User: The target is glutaredoxin: MAMNKAKELVSTNPVVVFSKTSCPFCVKVKQLLNQLGAKYTTVELDTEKDGGEIQSALHEWTGQRTVPNVFIGGNHIGGCDKTTGMHQEGKLVPLLADAGAVASASASA

The starting antibody Fv, numbered sequentially along each chain, is: VH: QVQLVQSGAEVKKPGASVKVSCKASGYTNKLAHLHWVRQAPGQGLEWMGYINPVNGVTKYNEKFKGKATMTSDTSASTAYMELSSLRSDDTAVYYCARAPVGGKAFEYWGQGTTVTVSS VL: DIVMTQSPSTLSASVGDRVTITCKASQSISNDLAWYQQKPGKAPKLLISDATSLQSGVPSRFSGSGSGTEFTLTISSLQPDDFATYFCQQNDLATSTFGQGTKLEIK

Predicted structure:
Amino acid sequence: MAMNKAKELVSTNPVVVFSKTSCPFCVKVKQLLNQLGAKYTTVELDTEKDGGEIQSALHEWTGQRTVPNVFIGGNHIGGCDKTTGMHQEGKLVPLLADAGAVASASASA
Amino acid sequence: QVQLVQSGAEVKKPGASVKVSCKASGYTNKLAHLHWVRQAPGQGLEWMGYINPVNGVTKYNEKFKGKATMTSDTSASTAYMELSSLRSDDTAVYYCARAPVGGKAFEYWGQGTTVTVSS
Amino acid sequence: DIVMTQSPSTLSASVGDRVTITCKASQSISNDLAWYQQKPGKAPKLLISDATSLQSGVPSRFSGSGSGTEFTLTISSLQPDDFATYFCQQNDLATSTFGQGTKLEIK
Repeated sequence: MAMNKAKELVSTNPVVVFSKTSCPFCVKVKQLLNQLGAKYTTVELDTEKDGGEIQSALHEWTGQRTVPNVFIGGNHIGGCDKTTGMHQEGKLVPLLADAGAVASASASA
Repeated sequence: QVQLVQSGAEVKKPGASVKVSCKASGYTNKLAHLHWVRQAPGQGLEWMGYINPVNGVTKYNEKFKGKATMTSDTSASTAYMELSSLRSDDTAVYYCARAPVGGKAFEYWGQGTTVTVSS
Repeated sequence: DIVMTQSPSTLSASVGDRVTITCKASQSISNDLAWYQQKPGKAPKLLISDATSLQSGVPSRFSGSGSGTEFTLTISSLQPDDFATYFCQQNDLATSTFGQGTKLEIK
């Protein structure tokens, strides 16, 4: 149930951020995505009834226990450090564009 | 479950072009990129690039820009790679490959298409 | 571009041996590394993802280790089915690079 829910979200949404409302690194990742004009889906594990089960499923599936847990275009990116690191290397915006997550999808830069 | 089935072997003369197909069977993640990988006889694997089959966006290894053109037909669950202005050093096996949902590594591979370019 | 360098290029070994194959990246790639096995006339087969994660159906004698710039594939007790060519691959979702390969031959 939780595993299938997580996989369906990831495979049907261009960007998924598994998050907790209380997590500062989750806020940092969302701020970055907002600054880039990216469309993303957030799942707040601390407010979901099955949030603990979802987090356990993500750990089993990806090896990552922590939040934020970021997926772009159906691919596992990682946490805050991985996501911000990809941006610093100039790789994040093209990946978001390839997934159709940025507003300029028709004119990808 | 997931299978990638490629078109058959091709023998071409220099200067011609060839179009290799890769058809996915079984239900696949619509968001997953389809990658192309080249292997010349007795050589290693070379990543050529990918196509996003949903929106047609491509990324090419710089070495193959101008040589390879990747397209897709989502209604047929088929990706294509066209090689233009063939030379004898384009002789190779060409693979399509794909990662599973949430992965990056190429779990799924086509059987390979041998393209032979000879006078 | 990230260059992936495998060593050795060729390795001769006997059934039952422990073998190791090393892959070095020209810059840090965190754990974005995979290992593949390829037999003549066949497509590559994924063995290890994310540097250490064993693929389903792959024998437990295969293991991966390392992070950053240096990675190792280990076969703890070589079997006849393991004589093949092995490739490492970095994949940062933007680009990908394979190592040049290691041919594992029977001694």

Advisor: All structures and binding effects here are computed, and none is measured.

User: Does heavy-chain N29Y undermine what the starting design already does well against the target?

Advisor: Yes, it is predicted to weaken binding. Heavy-chain N29, in CDR-H1, rests against the target's S11. With tyrosine there, the model cannot place the antibody reliably. The ring may be too large for that spot, though no dependable contacts confirm this. The starting design remains the incumbent.

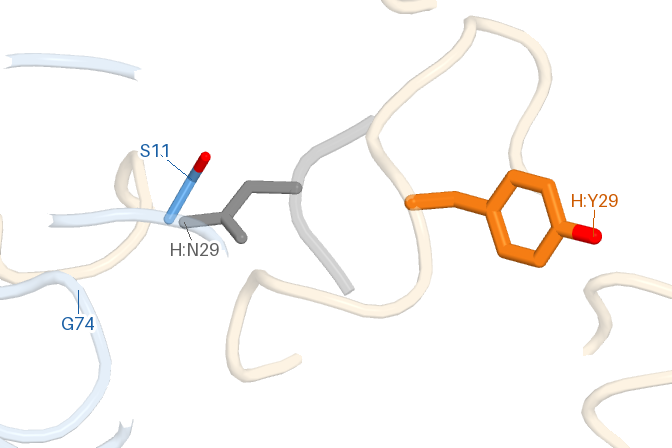
Heavy-chain N29Y is overlaid on the incumbent's pose near target S11 and G74, with the old side chain gray, the new one orange and target residues blue. Dashes in these pictures mark polar contacts in a single prediction; the text follows the consensus of the predictions, so the two can differ.

User: Rank heavy-chain G102Y against the incumbent: which binds more strongly?

Advisor: The incumbent, by a wide predicted margin. Heavy-chain G102, in CDR-H3, hydrogen-bonds through its backbone to the backbone of target G74 and H76, while the mutant has no trustworthy bound arrangement. Such a close approach between main chains probably leaves no room for a ring.

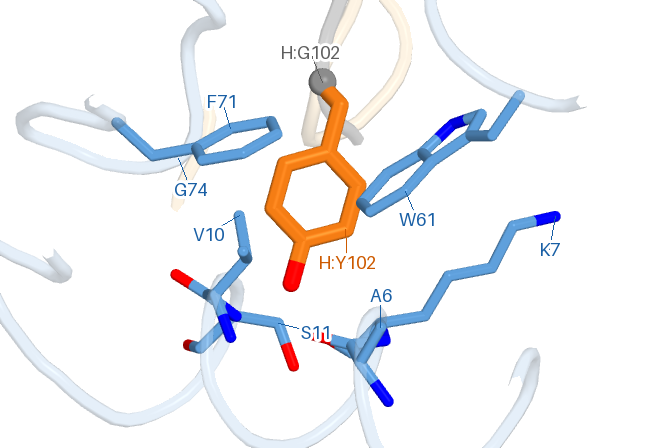
Heavy-chain G102Y is overlaid on the incumbent's pose, with target V10, W61, F71 and G74 among the residues drawn.

User: Does heavy-chain G103E favour or disfavour binding?

Advisor: It disfavours binding in the model, so glycine stays. Heavy-chain G103 only grazes target G74 and N75 from CDR-H3. Glutamate adds charge and restricts the backbone, and either could matter, but the mutant's placement is too uncertain to identify a cause.

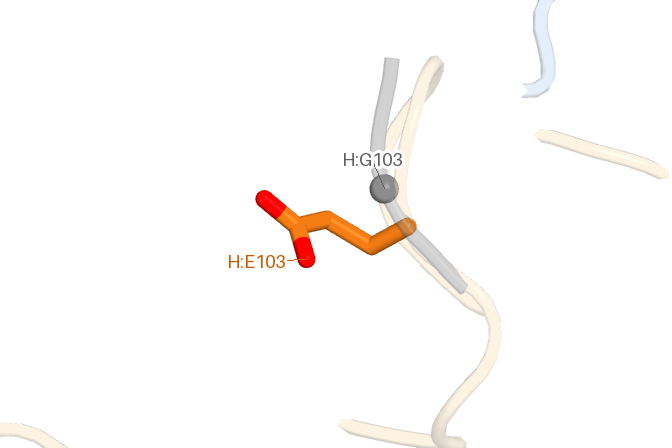
Heavy-chain G103E is shown with no target residue close enough to draw.

User: What is the expected outcome of light-chain A94D relative to the incumbent?

Advisor: Binding is likely impaired, and the change is dropped. Light-chain A94, in CDR-L3, makes no lasting contact with the target, and the aspartate mutant yields no reliable complex. Lost alanine contacts therefore cannot explain the result; perhaps the surroundings suit a carboxylate poorly.

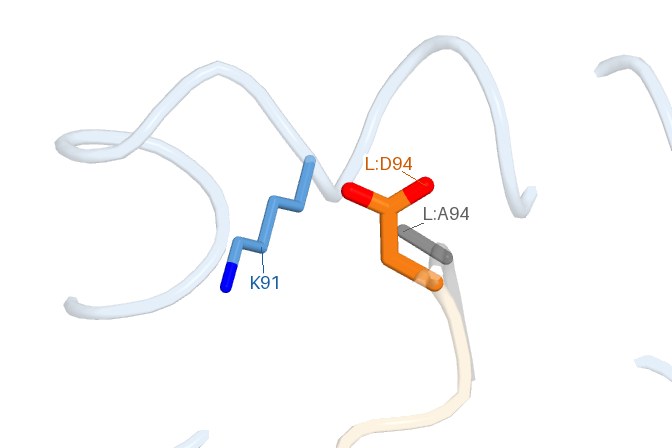
Light-chain A94D is shown with target K91.

User: Does heavy-chain G102V undermine what the incumbent does well?

Advisor: Yes, predicted binding falls sharply, so glycine is kept. Its backbone pairing with target G74 and H76 gives way to an uncertain pose. Since valine and the much larger tyrosine both fare badly, this position seems to need glycine's small size or its backbone freedom.

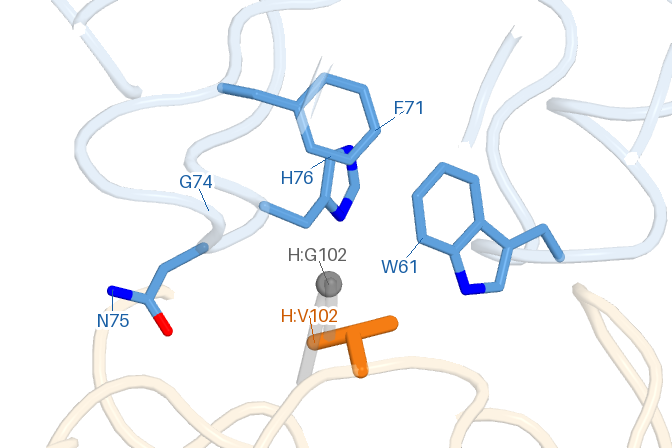
Heavy-chain G102V appears with target W61, F71, G74, N75 and H76.

User: Which binds more strongly, the light-chain A94L mutant or the incumbent?

Advisor: The mutant is predicted to be far stronger and becomes the incumbent. Where alanine has no steady partner, leucine lies against target K91, P94 and L95. The proline ring, the target leucine and the lysine's hydrocarbon stem offer a nonpolar patch on a helix, which the longer side chain probably shields from water.

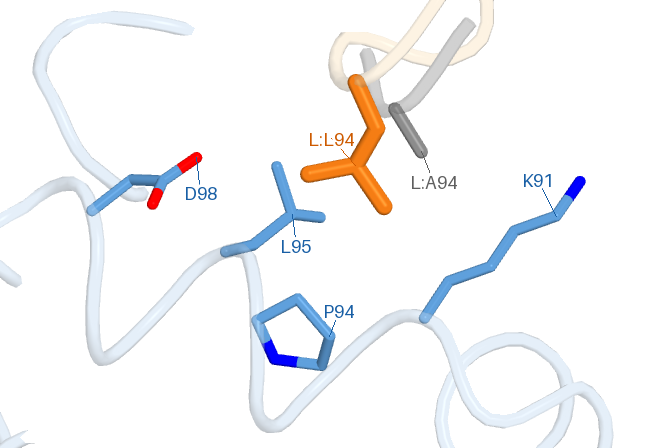
Light-chain A94L appears with target K91, P94, L95 and D98.

User: Comment on whether heavy-chain H33R favours or disfavours binding.

Advisor: It favours predicted binding and is carried forward alongside light-chain A94L. Heavy-chain H33, in CDR-H1, scarcely reaches target D98, whereas arginine forms a salt bridge with it. Arginine is longer and, unlike histidine, dependably positive at neutral pH, which plausibly explains the gain.

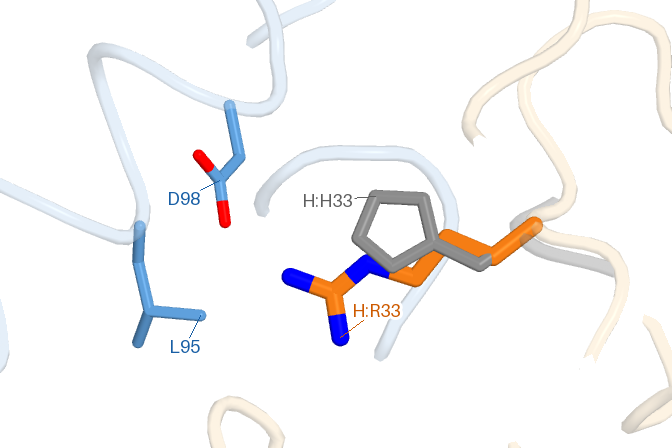
Heavy-chain H33R is shown with target L95 and D98.

User: Report the expected outcome of light-chain L94T.

Advisor: Binding is likely impaired, so leucine stays. Threonine still touches target K91 but gives up leucine's contacts with target P94 and L95. Being shorter and partly polar, it presumably covers too little of the nonpolar patch.

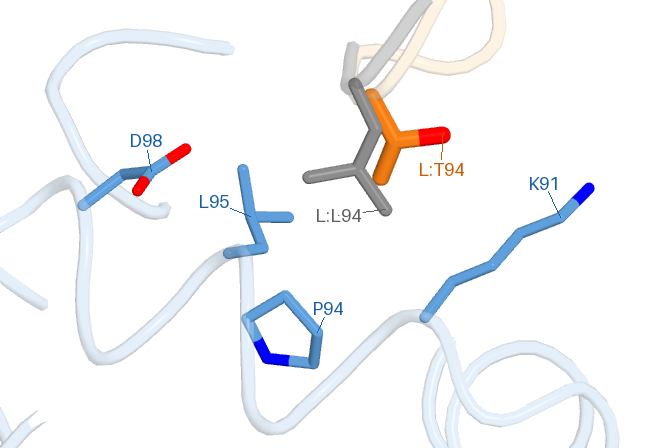
Light-chain L94T is drawn with target K91, P94, L95 and D98.

User: Does heavy-chain N55V undermine the incumbent's hold on the target?

Advisor: No, it keeps pace in the predictions, though without displacing the incumbent. Heavy-chain N55, in CDR-H2, hydrogen-bonds to the backbone of target D98; valine instead leans on target G100, in the adjoining loop. The new packing may offset the lost bond, or neither may contribute much.

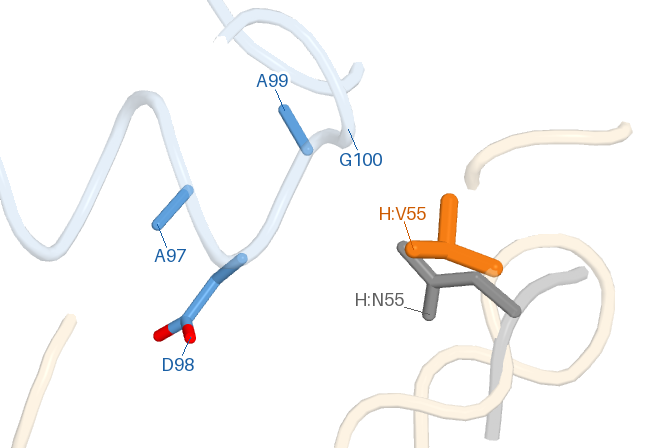
Heavy-chain N55V appears with target A97, D98, A99 and G100.

User: Rank heavy-chain G103H against the incumbent.

Advisor: They look equivalent in the model, and glycine is retained. Its faint contact with target G74 and N75 is exchanged for histidine's hydrogen bonding and packing with target W61. Those contacts may merely repay the cost of losing glycine's flexibility. Since histidine is tolerated, size alone is unlikely to explain glutamate's poorer result here.

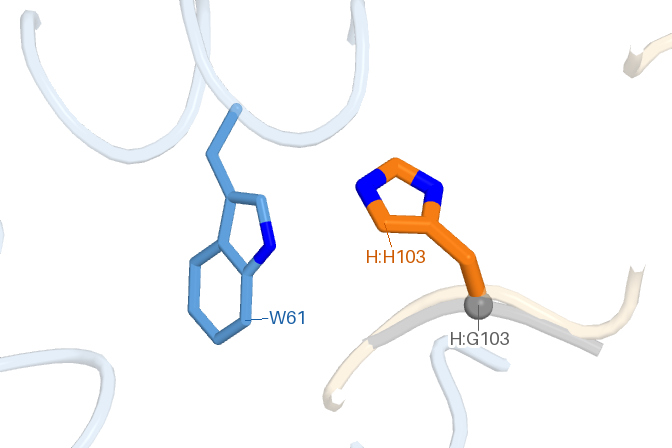
Heavy-chain G103H is shown with target W61.

User: Does heavy-chain K30N favour or disfavour binding?

Advisor: It is predicted to do neither, so lysine stays. Both residues only brush target S11 from CDR-H1. With so little side-chain involvement, shortening it and removing its charge apparently matters little.

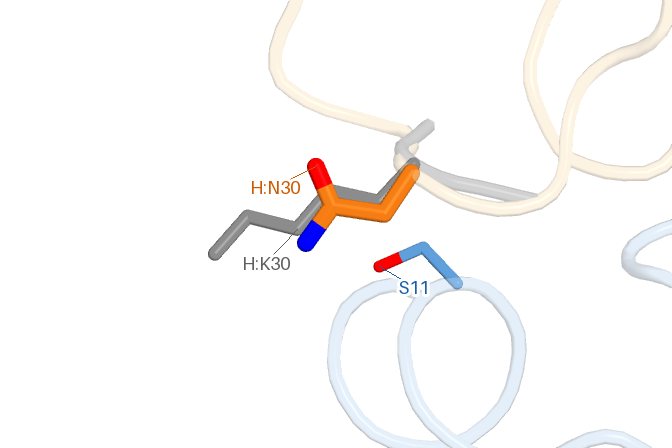
Heavy-chain K30N is drawn with target S11.

User: What binding outcome is expected for light-chain N31D?

Advisor: It is likely comparable to the incumbent and is not carried forward. Light-chain N31, in CDR-L1, hardly meets target K82, while aspartate forms a salt bridge with it. Light-chain D32 already pairs with that lysine, so another acid may add little.

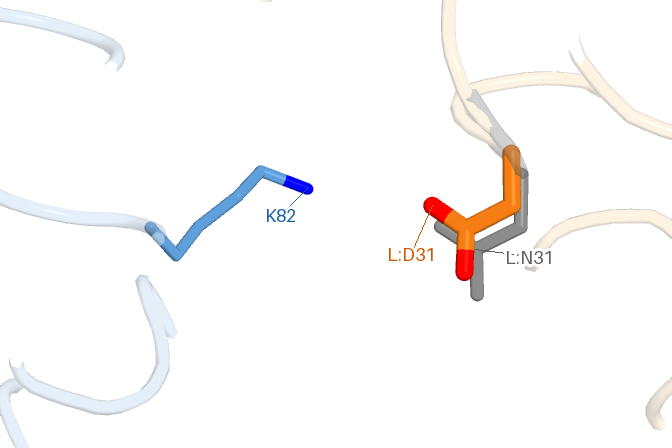
Light-chain N31D appears with target K82.

User: Does light-chain L94D undermine what the incumbent does well?

Advisor: Yes, the predicted loss is large, and leucine is kept. Its packing against target K91, P94 and L95 disappears, and aspartate finds no stable partner, even in the lysine. Together with the alanine and threonine results, this suggests that the site rewards nonpolar coverage over an opposite charge.

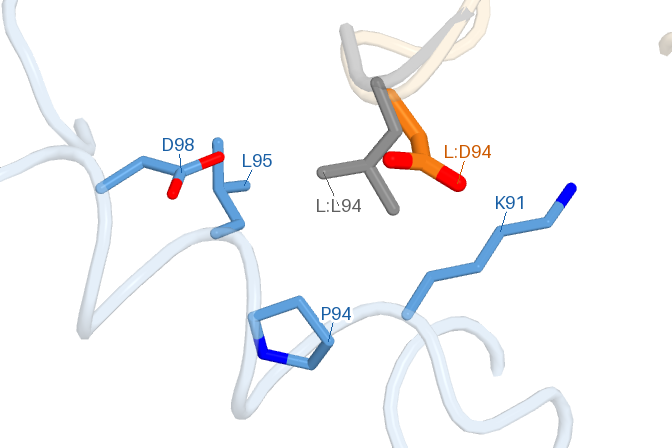
Light-chain L94D is shown with target K91, P94, L95 and D98.

User: Between heavy-chain R33E and the incumbent, which binds more strongly?

Advisor: The incumbent is computed to bind far more strongly. Glutamate hydrogen-bonds to target N75 but forfeits arginine's salt bridge with target D98. Bringing a negative charge near that aspartate probably compounds the loss.

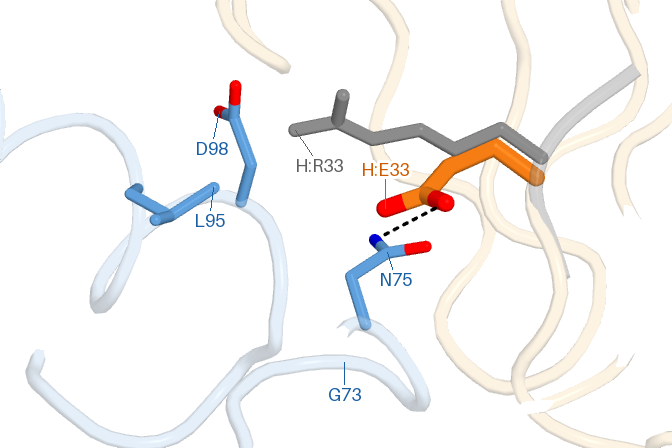
Heavy-chain R33E is drawn with target G73, N75, L95 and D98.

User: Comment on whether heavy-chain N52R favours or disfavours binding.

Advisor: It favours binding in the model, and this mutant becomes the incumbent. Heavy-chain N52, in CDR-H2, hydrogen-bonds to the backbone of target D98. Arginine preserves that bond, adds packing and a salt bridge with the same aspartate, and bonds to the backbone of target G73. Heavy-chain K30 and L31 also gain main-chain hydrogen bonds with the backbone of target S11, so some benefit may come from better seating of CDR-H1.

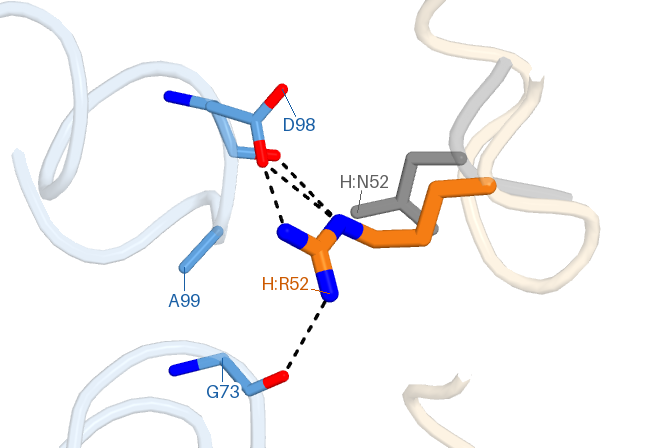
Heavy-chain N52R appears with target G73, D98 and A99.

User: Report the expected outcome of light-chain L93V.

Advisor: Binding is likely impaired, so the incumbent stands. Light-chain L93, in CDR-L3, sits against target N75 and L95; valine keeps L95 but trades N75 for M86. Light-chain L94 also shifts from target K91 to D98, and heavy-chain V101 picks up target V10 while losing a backbone hydrogen bond to target W61. The shorter side chain may let the whole interface settle less favourably.

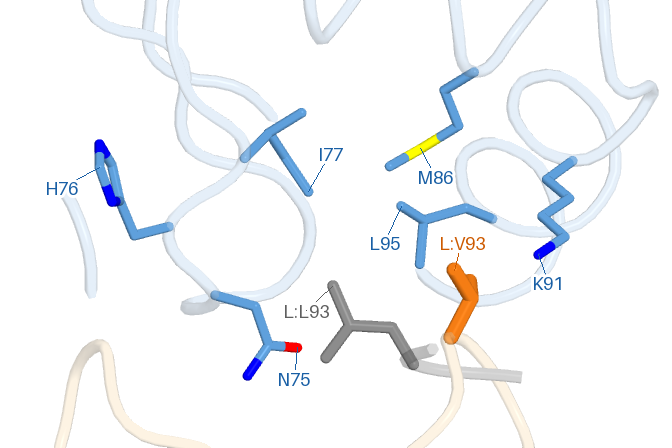
Light-chain L93V is shown with target N75, H76, I77, M86, K91 and L95.

User: Which design ranks best overall?

Advisor: The one combining light-chain A94L with heavy-chain H33R and N52R. It is predicted to bind far better than the start, with a confidently modelled interface.

Its sequence is: VH: QVQLVQSGAEVKKPGASVKVSCKASGYTNKLARLHWVRQAPGQGLEWMGYIRPVNGVTKYNEKFKGKATMTSDTSASTAYMELSSLRSDDTAVYYCARAPVGGKAFEYWGQGTTVTVSS VL: DIVMTQSPSTLSASVGDRVTITCKASQSISNDLAWYQQKPGKAPKLLISDATSLQSGVPSRFSGSGSGTEFTLTISSLQPDDFATYFCQQNDLLTSTFGQGTKLEIK

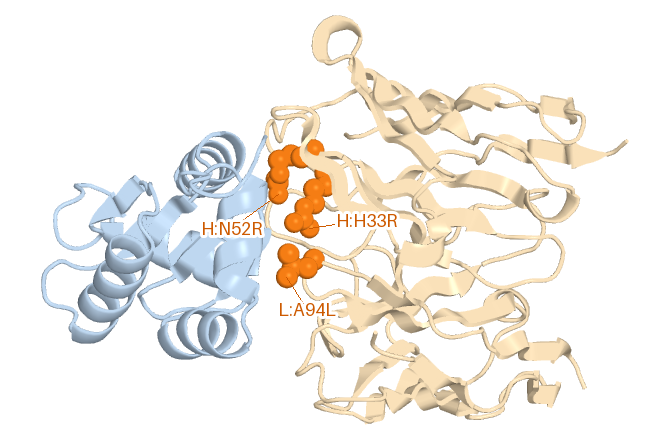
The final complex shows the target in pale blue and the binder in pale orange, with side chains that differ from the start as orange spheres.

User: What does this target want from a binder?

Advisor: The predictions favour arginines at heavy-chain 33 and 52 to pair with target D98, and leucines at light-chain 93 and 94 to cover the surface around target L95. They also favour glycine at heavy-chain 102, whose backbone meets target G74 and H76. CDR-H1 contacts with target S11 complete the modelled interface, along with salt bridges from light-chain D32 and D92 to target K82 and K91, although no mutant tests those acids.

The predictions argue against acids at heavy-chain 33 or 103 and light-chain 94, shorter replacements for either leucine, tyrosine at heavy-chain 29 and added bulk at heavy-chain 102. New contacts alone, as with heavy-chain G103H or light-chain N31D, need not improve predicted binding.